Engineer: The target is DASH complex subunit DAD2, from Flavobacteriaceae: MEPFKVKFYLYIVVLGSLLSCSSDDIQADDLEEQLKTLVALSESVACVDGNDWQFAGIGSKPCGGPTGYIAYSTSIDTVDFLNRLAAYNEAVRAYNESNGALSDCAFVSPPTRIECEDGKAVLVYQ

The starting design is an 86-residue minibinder: SIKRNILREAAETVTNSPEEQIEALELVIKFLKESPEETKLSKKEVREIIRIATRMVKILRELDLTEEQLEQYREMIKKIIRKILQ

Folding the sequences together gives this model.
């Protein structure tokens, strides 16, 4: 009974905080949760052979182009992953536009390959 | 003010020319260093915009940007000036 009441109280307090937050704070929290999901999917499979992996641009700079790159295994549900990635990238773009985000627009070059190090995919840049 | 009008005109006329973009960004930097009181920006915001504009000038001088990247810079220059003149 006590664990239930504490969880319920914490849930009510968290909801109250979200309701008093600005729309920018709510969007930032949503972006953080979407990013955590993408990272979890990226890390859900051990890297045994770098040739079984691909990368894609993640994030959106205010001038356009990705913030960086994320690796994913071709063995996951890649359609689901790429759909989630596209939605995240669009949400970042919309957030930047809504907040008037400024940037020096530095270009982020893609990696040249993916290697496995200690069972993890590592993006290699030139 | 005359200084504000110079900056507004720079935003309205800047093209995808790297030289014109450098000129516009240098006007931004000069305006913020000499007349920050003509803006509604905080000291922190002024420093941040000067840092961004300085980095953009360095990039325009050192790298051959693509037409798409120059269009992105043109739009960012307009956003910067709009924020200064709000």
């Amino acid at each position: 009974m006590e664990p239930f009441k504490v969880k319920f109280y914490l849930y009510i307090v968290v909801l109250g905080s979200l309701l008093s937050c600005s729309s920018d704070d709510i969007q930032a929290d949503d972006l953080e949760e979407q990013l955590k999901t993408l990272v979890a999917l990226s890390e859900s499979v051990a890297c045994v052979d770098g040739n079984d992996w691909q990368f894609a641009g993640i994030g959106s700079k205010p001038c356009g182009g990705p913030t960086g790159y994320i690796a994913y295994s071709t063995s996951i549900d890649t359609v689901d992953f790429l759909n989630r990635l596209a939605a995240y990238n669009e949400a970042v773009r919309a957030y930047n536009e809504s907040n008037g985000a400024l940037s020096d627009c530095a270009f982020v070059s893609p990696p040249t390959r993916i290697e496995c190090e200690d069972g993890k995919a590592v993006l290699v840049y030139q | 003010s005359i200084k504000r009008n110079i900056l507004r005109e720079a935003a309205e006329t800047v093209t995808n020319s790297p030289e014109e973009q450098i000129e516009a960004l240098e006007l931004v930097i000069k305006f913020l260093k000499e007349s920050p009181e003509e803006t509604k920006l905080s000291k922190k915001e002024v420093r941040e915009i000067i840092r961004i504009a300085t980095r953009m000038v360095k990039i325009l001088r050192e790298l051959d940007l693509t037409e798409e990247q120059l269009e992105q810079y043109r739009e960012m220059i307009k956003k910067i000036i709009r924020k200064i003149l709000q």

How does it sit?

Analyst: All structures and binding outcomes here are computed, not measured. The binder's third and fourth helices meet the target's loops. Binder Ile49, Ile52, Met76 and Ile80 gather around target Leu102, with Met76 also reaching Pro62, Cys63 and Cys105. Target Asp104 forms a salt bridge with binder Arg55 and touches Met56, while binder Ile59 rests on target Ala106. Binder Gln72 and Tyr73 hydrogen-bond to the target backbone at Cys63 and Asp104, respectively.

Engineer: Would the binder variant p.Tyr73Phe be a stronger or a weaker candidate?

Analyst: Stronger, the prediction says, so it becomes the incumbent. Removing the hydroxyl costs the hydrogen bond and packing with target Asp104, but the ring stays against Cys105. Perhaps that bond does not repay the cost of taking a hydroxyl out of water.

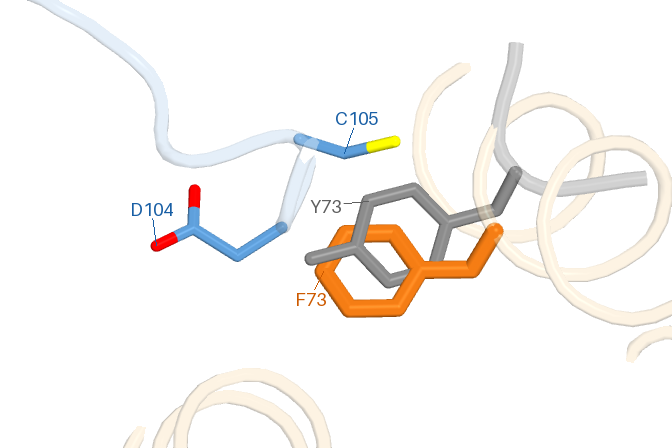
Binder p.Tyr73Phe beside target Asp104 and Cys105, with the old side chain gray, the new one orange and the target blue. Each close-up shows one of several predicted models, with close polar atoms joined by dashes; the text counts only contacts that most of the models share.

Engineer: Suppose someone swaps in p.Lys33Arg/p.Ile59Glu. Is that an upgrade?

Analyst: Yes, a predicted upgrade, and both mutations carry forward. Binder position 33, in helix 2, has no lasting target contact either way. Glu59 keeps isoleucine's contact with target Ala106 and adds hydrogen bonds to the backbone of Cys105 and Ala106. These may outweigh its nearness to negatively charged Asp104 and the loss of binder Gln72's hydrogen bond, though neither mutation is tested alone.

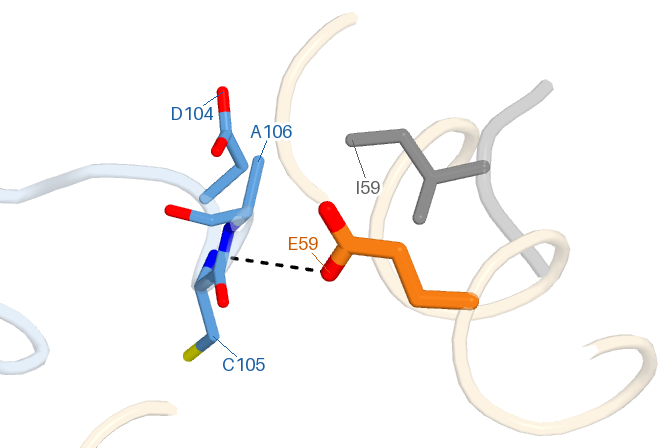
Binder p.Ile59Glu with target Asp104, Cys105 and Ala106.

Engineer: Is p.Arg55His/p.Glu59Tyr/p.Lys83Tyr expected to keep, gain or lose binding?

Analyst: Likely to lose a great deal, and no reliable complex emerges. In the incumbent, Arg55 pairs with target Asp104, Glu59 bonds to the neighboring backbone, and Lys83 lies against target Leu102. Shorter, mostly neutral histidine would struggle to keep the salt bridge, but the blame cannot be divided.

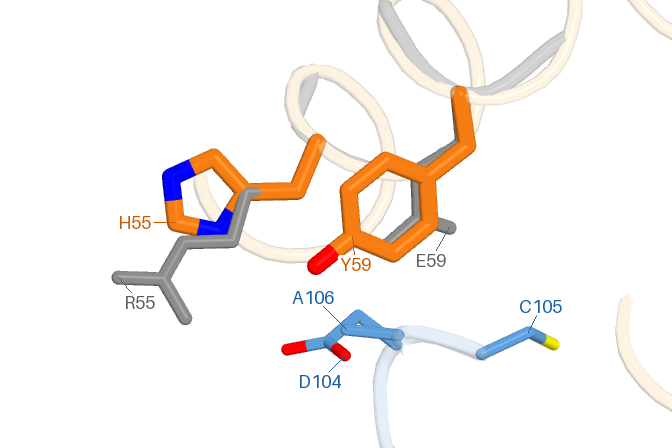
Binder p.Glu59Tyr/p.Arg55His laid onto the earlier pose, near target Asp104, Cys105 and Ala106.

Engineer: Your verdict on p.Gln72Leu/p.Ile80Phe: tighter, looser or the same?

Analyst: Much looser in the model, with no trustworthy placement. Binder Gln72 only grazes target Cys63, Gly64 and Cys105, whereas Ile80 sits against Leu102. An aromatic ring may crowd that contact, although the leucine could also be responsible.

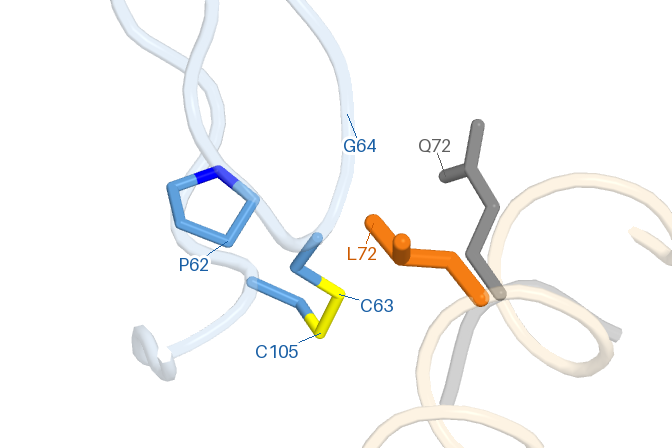
Binder p.Gln72Leu laid onto the earlier pose, near target Pro62, Cys63, Gly64 and Cys105.

Engineer: With p.Ile49Asn/p.Ile52Asn/p.Met76Leu, is binding tightened or loosened?

Analyst: Greatly loosened, by the look of the prediction, which finds no dependable pose. All three original side chains nestle against target Leu102. Polar asparagines would make poor partners for it, and leucine lacks methionine's reach.

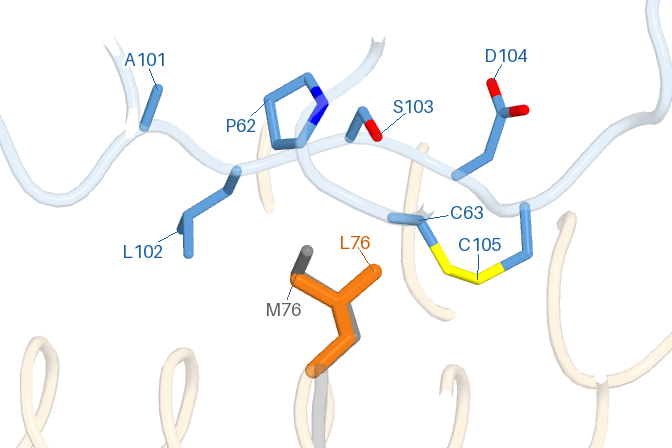
Binder p.Met76Leu laid onto the earlier pose, near target Pro62, Cys63 and Leu102.

Engineer: Does p.Ile49Leu/p.Lys83Leu gain or lose affinity against the incumbent?

Analyst: It loses predicted affinity heavily, leaving the pose uncertain. Binder Ile49 and Lys83 both touch target Leu102, lysine presumably through its long carbon chain. The replacements are hydrophobic, so greasiness alone seems insufficient and shape may matter.

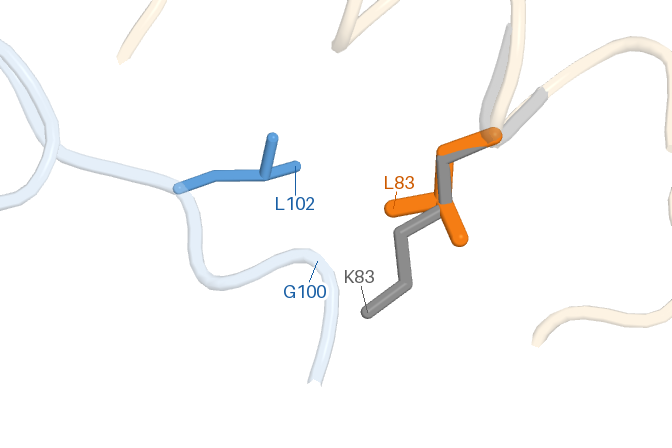
Binder p.Lys83Leu laid onto the earlier pose, near target Gly100 and Leu102.

Engineer: Would p.Pro18Lys/p.Met56Asp/p.Gln72Arg be a stronger or a weaker candidate?

Analyst: Stronger, as modeled, and it is the new incumbent. Binder position 18 makes no persistent target contact, and Arg72 skims the target just as glutamine does. Asp56 keeps methionine's contact with target Asp104, despite their like charges, and adds packing and a backbone hydrogen bond at Cys105.

Meanwhile, binder Arg51 gains a salt bridge to target Asp104, which Ile52 now touches, and Met76 reaches target Cys105. Binder Glu59 gives up its bond to target Ala106 but also its close approach to Asp104. The gain may come from this whole rearrangement, so no single mutation earns the credit.

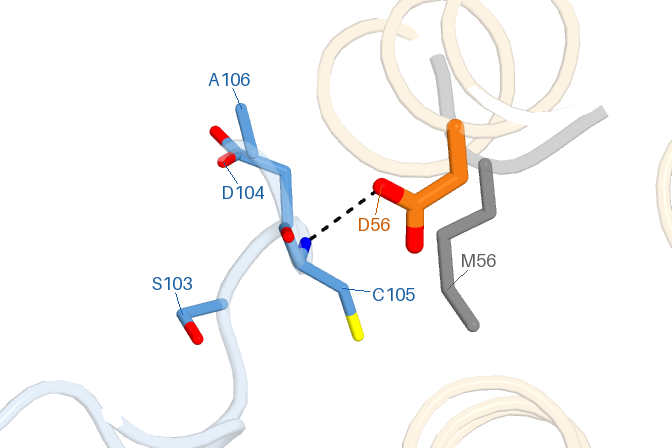
Binder p.Met56Asp with target Ser103, Asp104, Cys105 and Ala106.

Engineer: Suppose we swap in p.Glu59Val/p.Met76Leu. An upgrade?

Analyst: No, a steep predicted downgrade, without a credible pose. Binder Glu59 rests on target Ala106, and Met76 spans both target loops, from Pro62 and Cys63 to Leu102 and Cys105. Shorter, branched side chains may fall short of those surfaces.

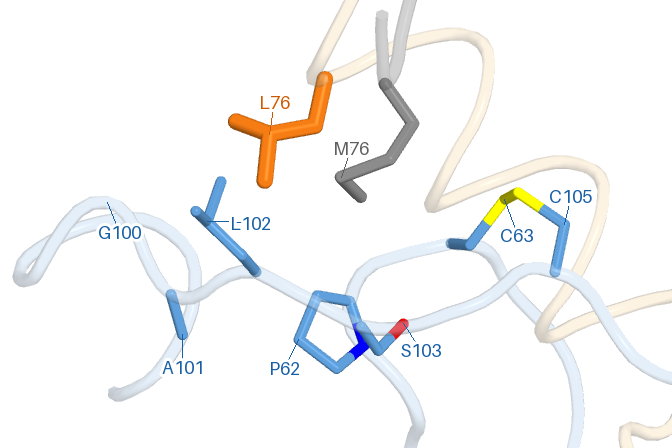
Binder p.Met76Leu laid onto the earlier pose, near target Pro62, Cys63, Leu102 and Cys105.

Engineer: Should p.Ile52Val/p.Asp56Gly/p.Glu59Val keep, gain or lose binding?

Analyst: It is likely to lose badly, and the model cannot place it with confidence. These helix 3 positions line the target from Leu102 to Ala106, and each side chain shrinks. Glycine has no side chain to bond with target Cys105 and may also loosen the helix.

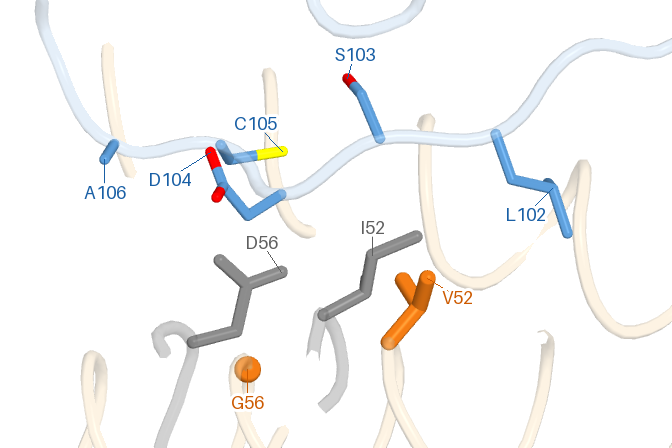
Binder p.Ile52Val/p.Asp56Gly with target Leu102 through Ala106.

Engineer: And p.Asp56Arg/p.Glu59Val/p.Lys79Phe: tighter, looser or the same?

Analyst: Far looser, as computed, with no settled pose. Arginine might seem a natural partner for target Asp104, but it replaces the carboxylate that bonds to the Cys105 backbone. The contact with target Ala106 changes too, as does binder Lys79, which only brushes Leu102, so the cause stays open.

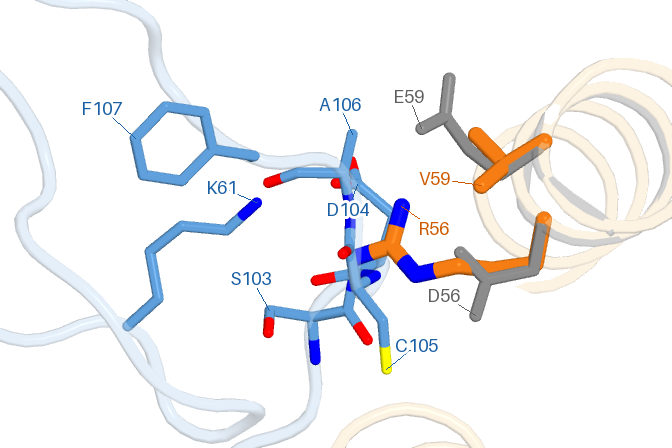
Binder p.Asp56Arg/p.Glu59Val laid onto the earlier pose, near target Asp104, Cys105 and Ala106.

Engineer: Does p.Ile49His/p.Arg72Asn/p.Phe73Met tighten or loosen binding?

Analyst: It loosens it sharply in the prediction, and the placement is unreliable. Binder Arg72 is marginal to the interface, but Ile49 meets target Leu102 and Phe73 meets Cys105. A more polar histidine and a flexible methionine may cover those residues less well.

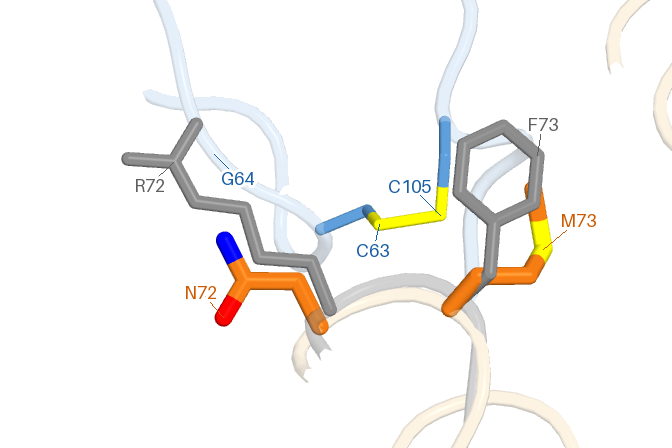
Binder p.Arg72Asn/p.Phe73Met laid onto the earlier pose, near target Cys63, Gly64 and Cys105.

Engineer: Does p.Asp56Gln/p.Glu59Trp gain or lose affinity?

Analyst: It loses much of its computed affinity and has no convincing pose. Glutamine removes the like charge beside target Asp104, but may bond less well to the Cys105 backbone. Tryptophan is also a big change from the glutamate lying on target Ala106.

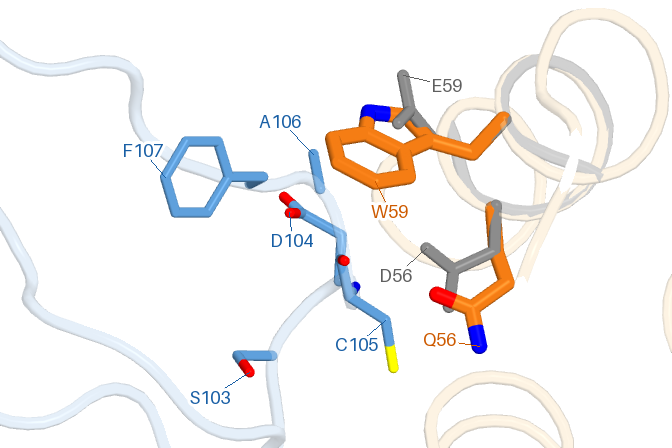
Binder p.Asp56Gln/p.Glu59Trp laid onto the earlier pose, near target Asp104, Cys105 and Ala106.

Engineer: Is p.Arg55Ile/p.Ile80Ser a stronger or a weaker candidate?

Analyst: Much weaker, the model suggests, with its position unresolved. Binder Arg55 lies across target Asp104 and Ala106, and Ile80 against Leu102. Isoleucine gives up arginine's length and charge, while small, polar serine probably leaves the target's leucine less covered.

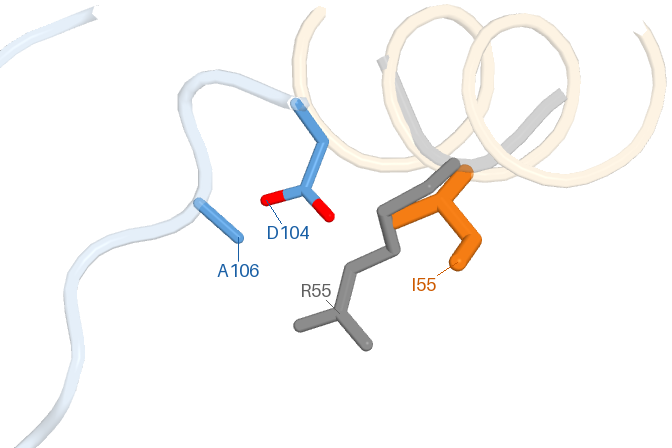
Binder p.Arg55Ile laid onto the earlier pose, near target Asp104 and Ala106.

Engineer: Would swapping in p.Ile49Leu/p.Asp56Glu/p.Glu59Ile be an upgrade?

Analyst: No, a large predicted downgrade, although it still docks. Glu56 preserves aspartate's contacts, including the bond to target Cys105, and Ile59 still rests on Ala106. However, Leu49 hardly reaches target Leu102, and binder Arg51 loses its salt bridge to Asp104. Those losses may explain the drop, suggesting that the backbone bond is not enough by itself.

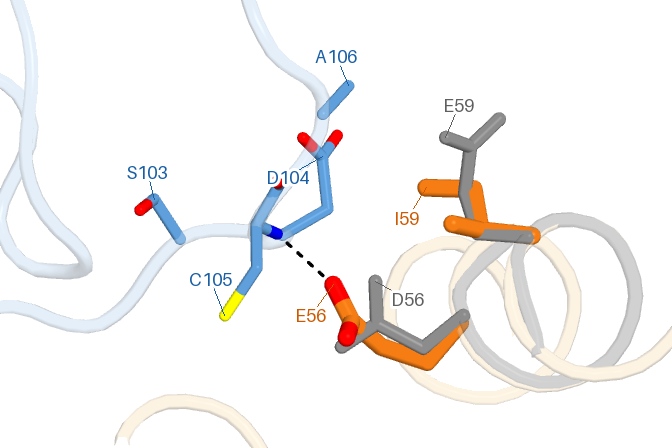
Binder p.Asp56Glu/p.Glu59Ile near target Asp104, Cys105 and Ala106, with the old binder laid onto the new pose.

Engineer: Is p.Arg55Tyr/p.Glu59Ile/p.Met76Trp expected to keep, gain or lose binding?

Analyst: Expected to lose it severely, with no believable complex. Two charged side chains touching target Ala106 become neutral, and the methionine between the target's loops becomes a rigid double ring. Crowding there is plausible, but unproven.

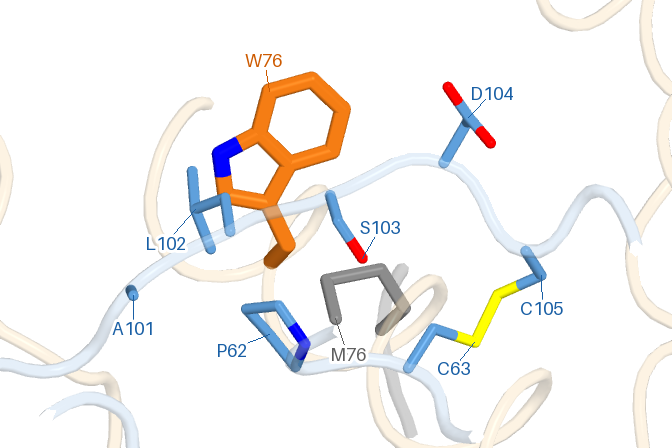
Binder p.Met76Trp laid onto the earlier pose, near target Pro62, Cys63, Leu102 and Cys105.

Engineer: Tighter, looser or the same for p.Ile52Tyr/p.Phe73Met/p.Met76Gln?

Analyst: Far looser by prediction, though a pose remains. Tyr52 and Met73 touch the same target residues as their predecessors. Gln76 gains a backbone hydrogen bond to target Ser103 but loses methionine's contacts with Pro62 and Leu102, and binder Arg51's salt bridge disappears. The new bond apparently cannot make up for those losses.

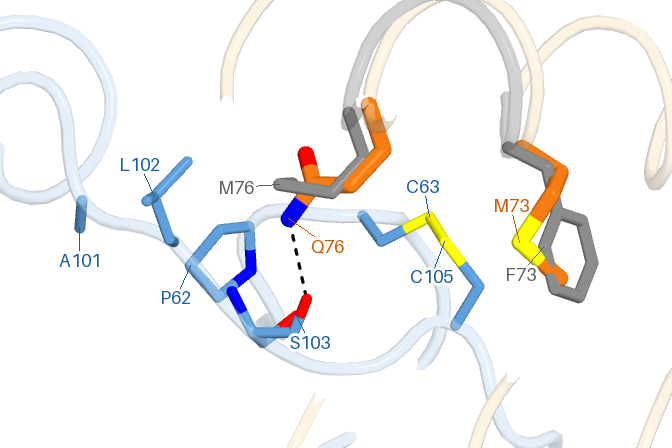
Binder p.Met76Gln/p.Phe73Met with target Pro62, Cys63, Leu102, Ser103 and Cys105.

Engineer: With p.Glu59Arg/p.Ile80Val/p.Lys83Pro, is binding tightened or loosened?

Analyst: Drastically loosened in the model, which settles on no clear placement. The charge beside target Ala106 reverses, and two binder residues touching target Leu102 shorten. Proline may also disrupt the end of helix 4.

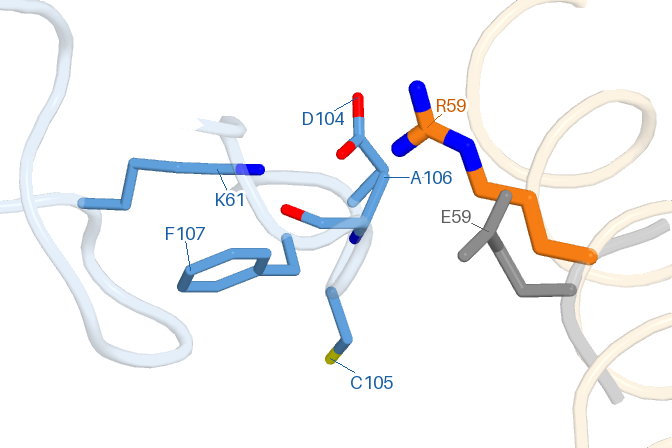
Binder p.Glu59Arg laid onto the earlier pose, near target Lys61, Asp104 and Ala106.

Engineer: Does p.Arg72His gain or lose affinity against the incumbent?

Analyst: It loses predicted affinity. Where arginine only skims target Cys63, Gly64 and Cys105, histidine presses against Cys63 and hydrogen-bonds to its backbone. The contacts do not explain the loss, but this lone mutation shows that an added bond need not help.

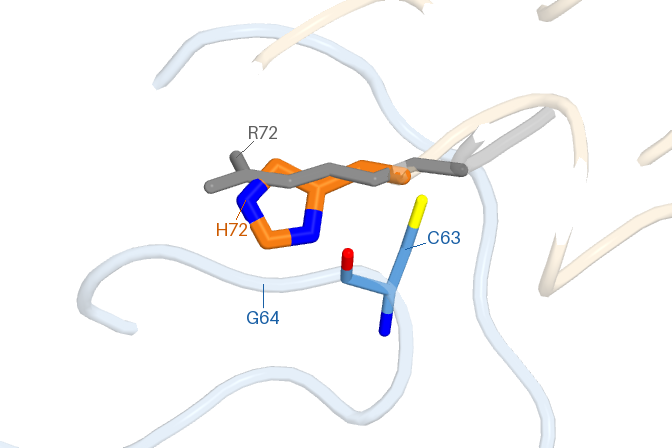
Binder p.Arg72His with target Cys63 and Gly64.

Engineer: Would p.Asp56Gln/p.Ile80Glu be a stronger or a weaker candidate?

Analyst: Far weaker, as predicted, and without a reliable pose. It replaces the aspartate bonded to target Cys105 and puts a charge where isoleucine meets Leu102. Burying a carboxylate against leucine is usually costly, though either mutation could be responsible.

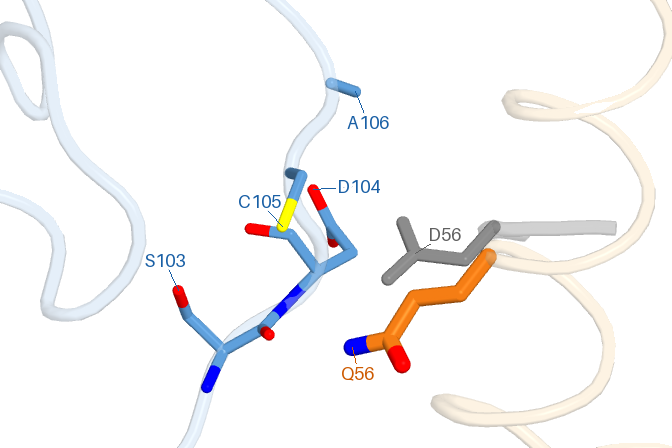
Binder p.Asp56Gln laid onto the earlier pose, near target Asp104 and Cys105.

Engineer: Which design comes out best overall?

Analyst: The one carrying p.Pro18Lys/p.Lys33Arg/p.Met56Asp/p.Ile59Glu/p.Gln72Arg/p.Tyr73Phe. It is predicted to bind far better than the start, with a confidently modeled interface: SIKRNILREAAETVTNSKEEQIEALELVIKFLRESPEETKLSKKEVREIIRIATRDVKELRELDLTEEQLERFREMIKKIIRKILQ

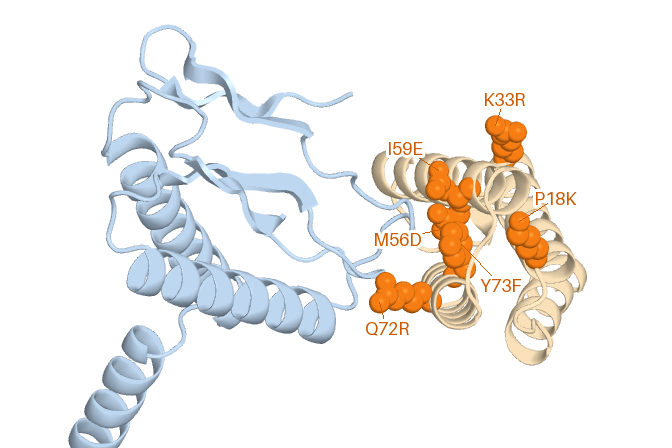
The whole final complex, with the target pale blue, the binder pale orange and side chains that differ from the start as orange spheres.

Engineer: So what does this target want from a binder?

Analyst: The predictions favor a closely fitted hydrophobic cluster around target Leu102, made of binder Ile49, Ile52, Met76 and Ile80, with Lys83 alongside. Flexible Met76 spans both target loops, and Phe73 suits target Cys105 better than tyrosine does. Along the target's Asp104 to Ala106 stretch, they favor binder Arg51 for a salt bridge, Arg55 and Glu59 for packing, and Asp56 for a backbone hydrogen bond. At binder position 72, arginine is preferred to histidine.

They disfavor variants that shrink, enlarge or add polarity to the cluster, or replace Arg55, Asp56 or Glu59, although those changes come in combinations, so individual preferences remain inferences. Above all, they argue against giving up packing on target Leu102 or assuming that another hydrogen bond will improve binding.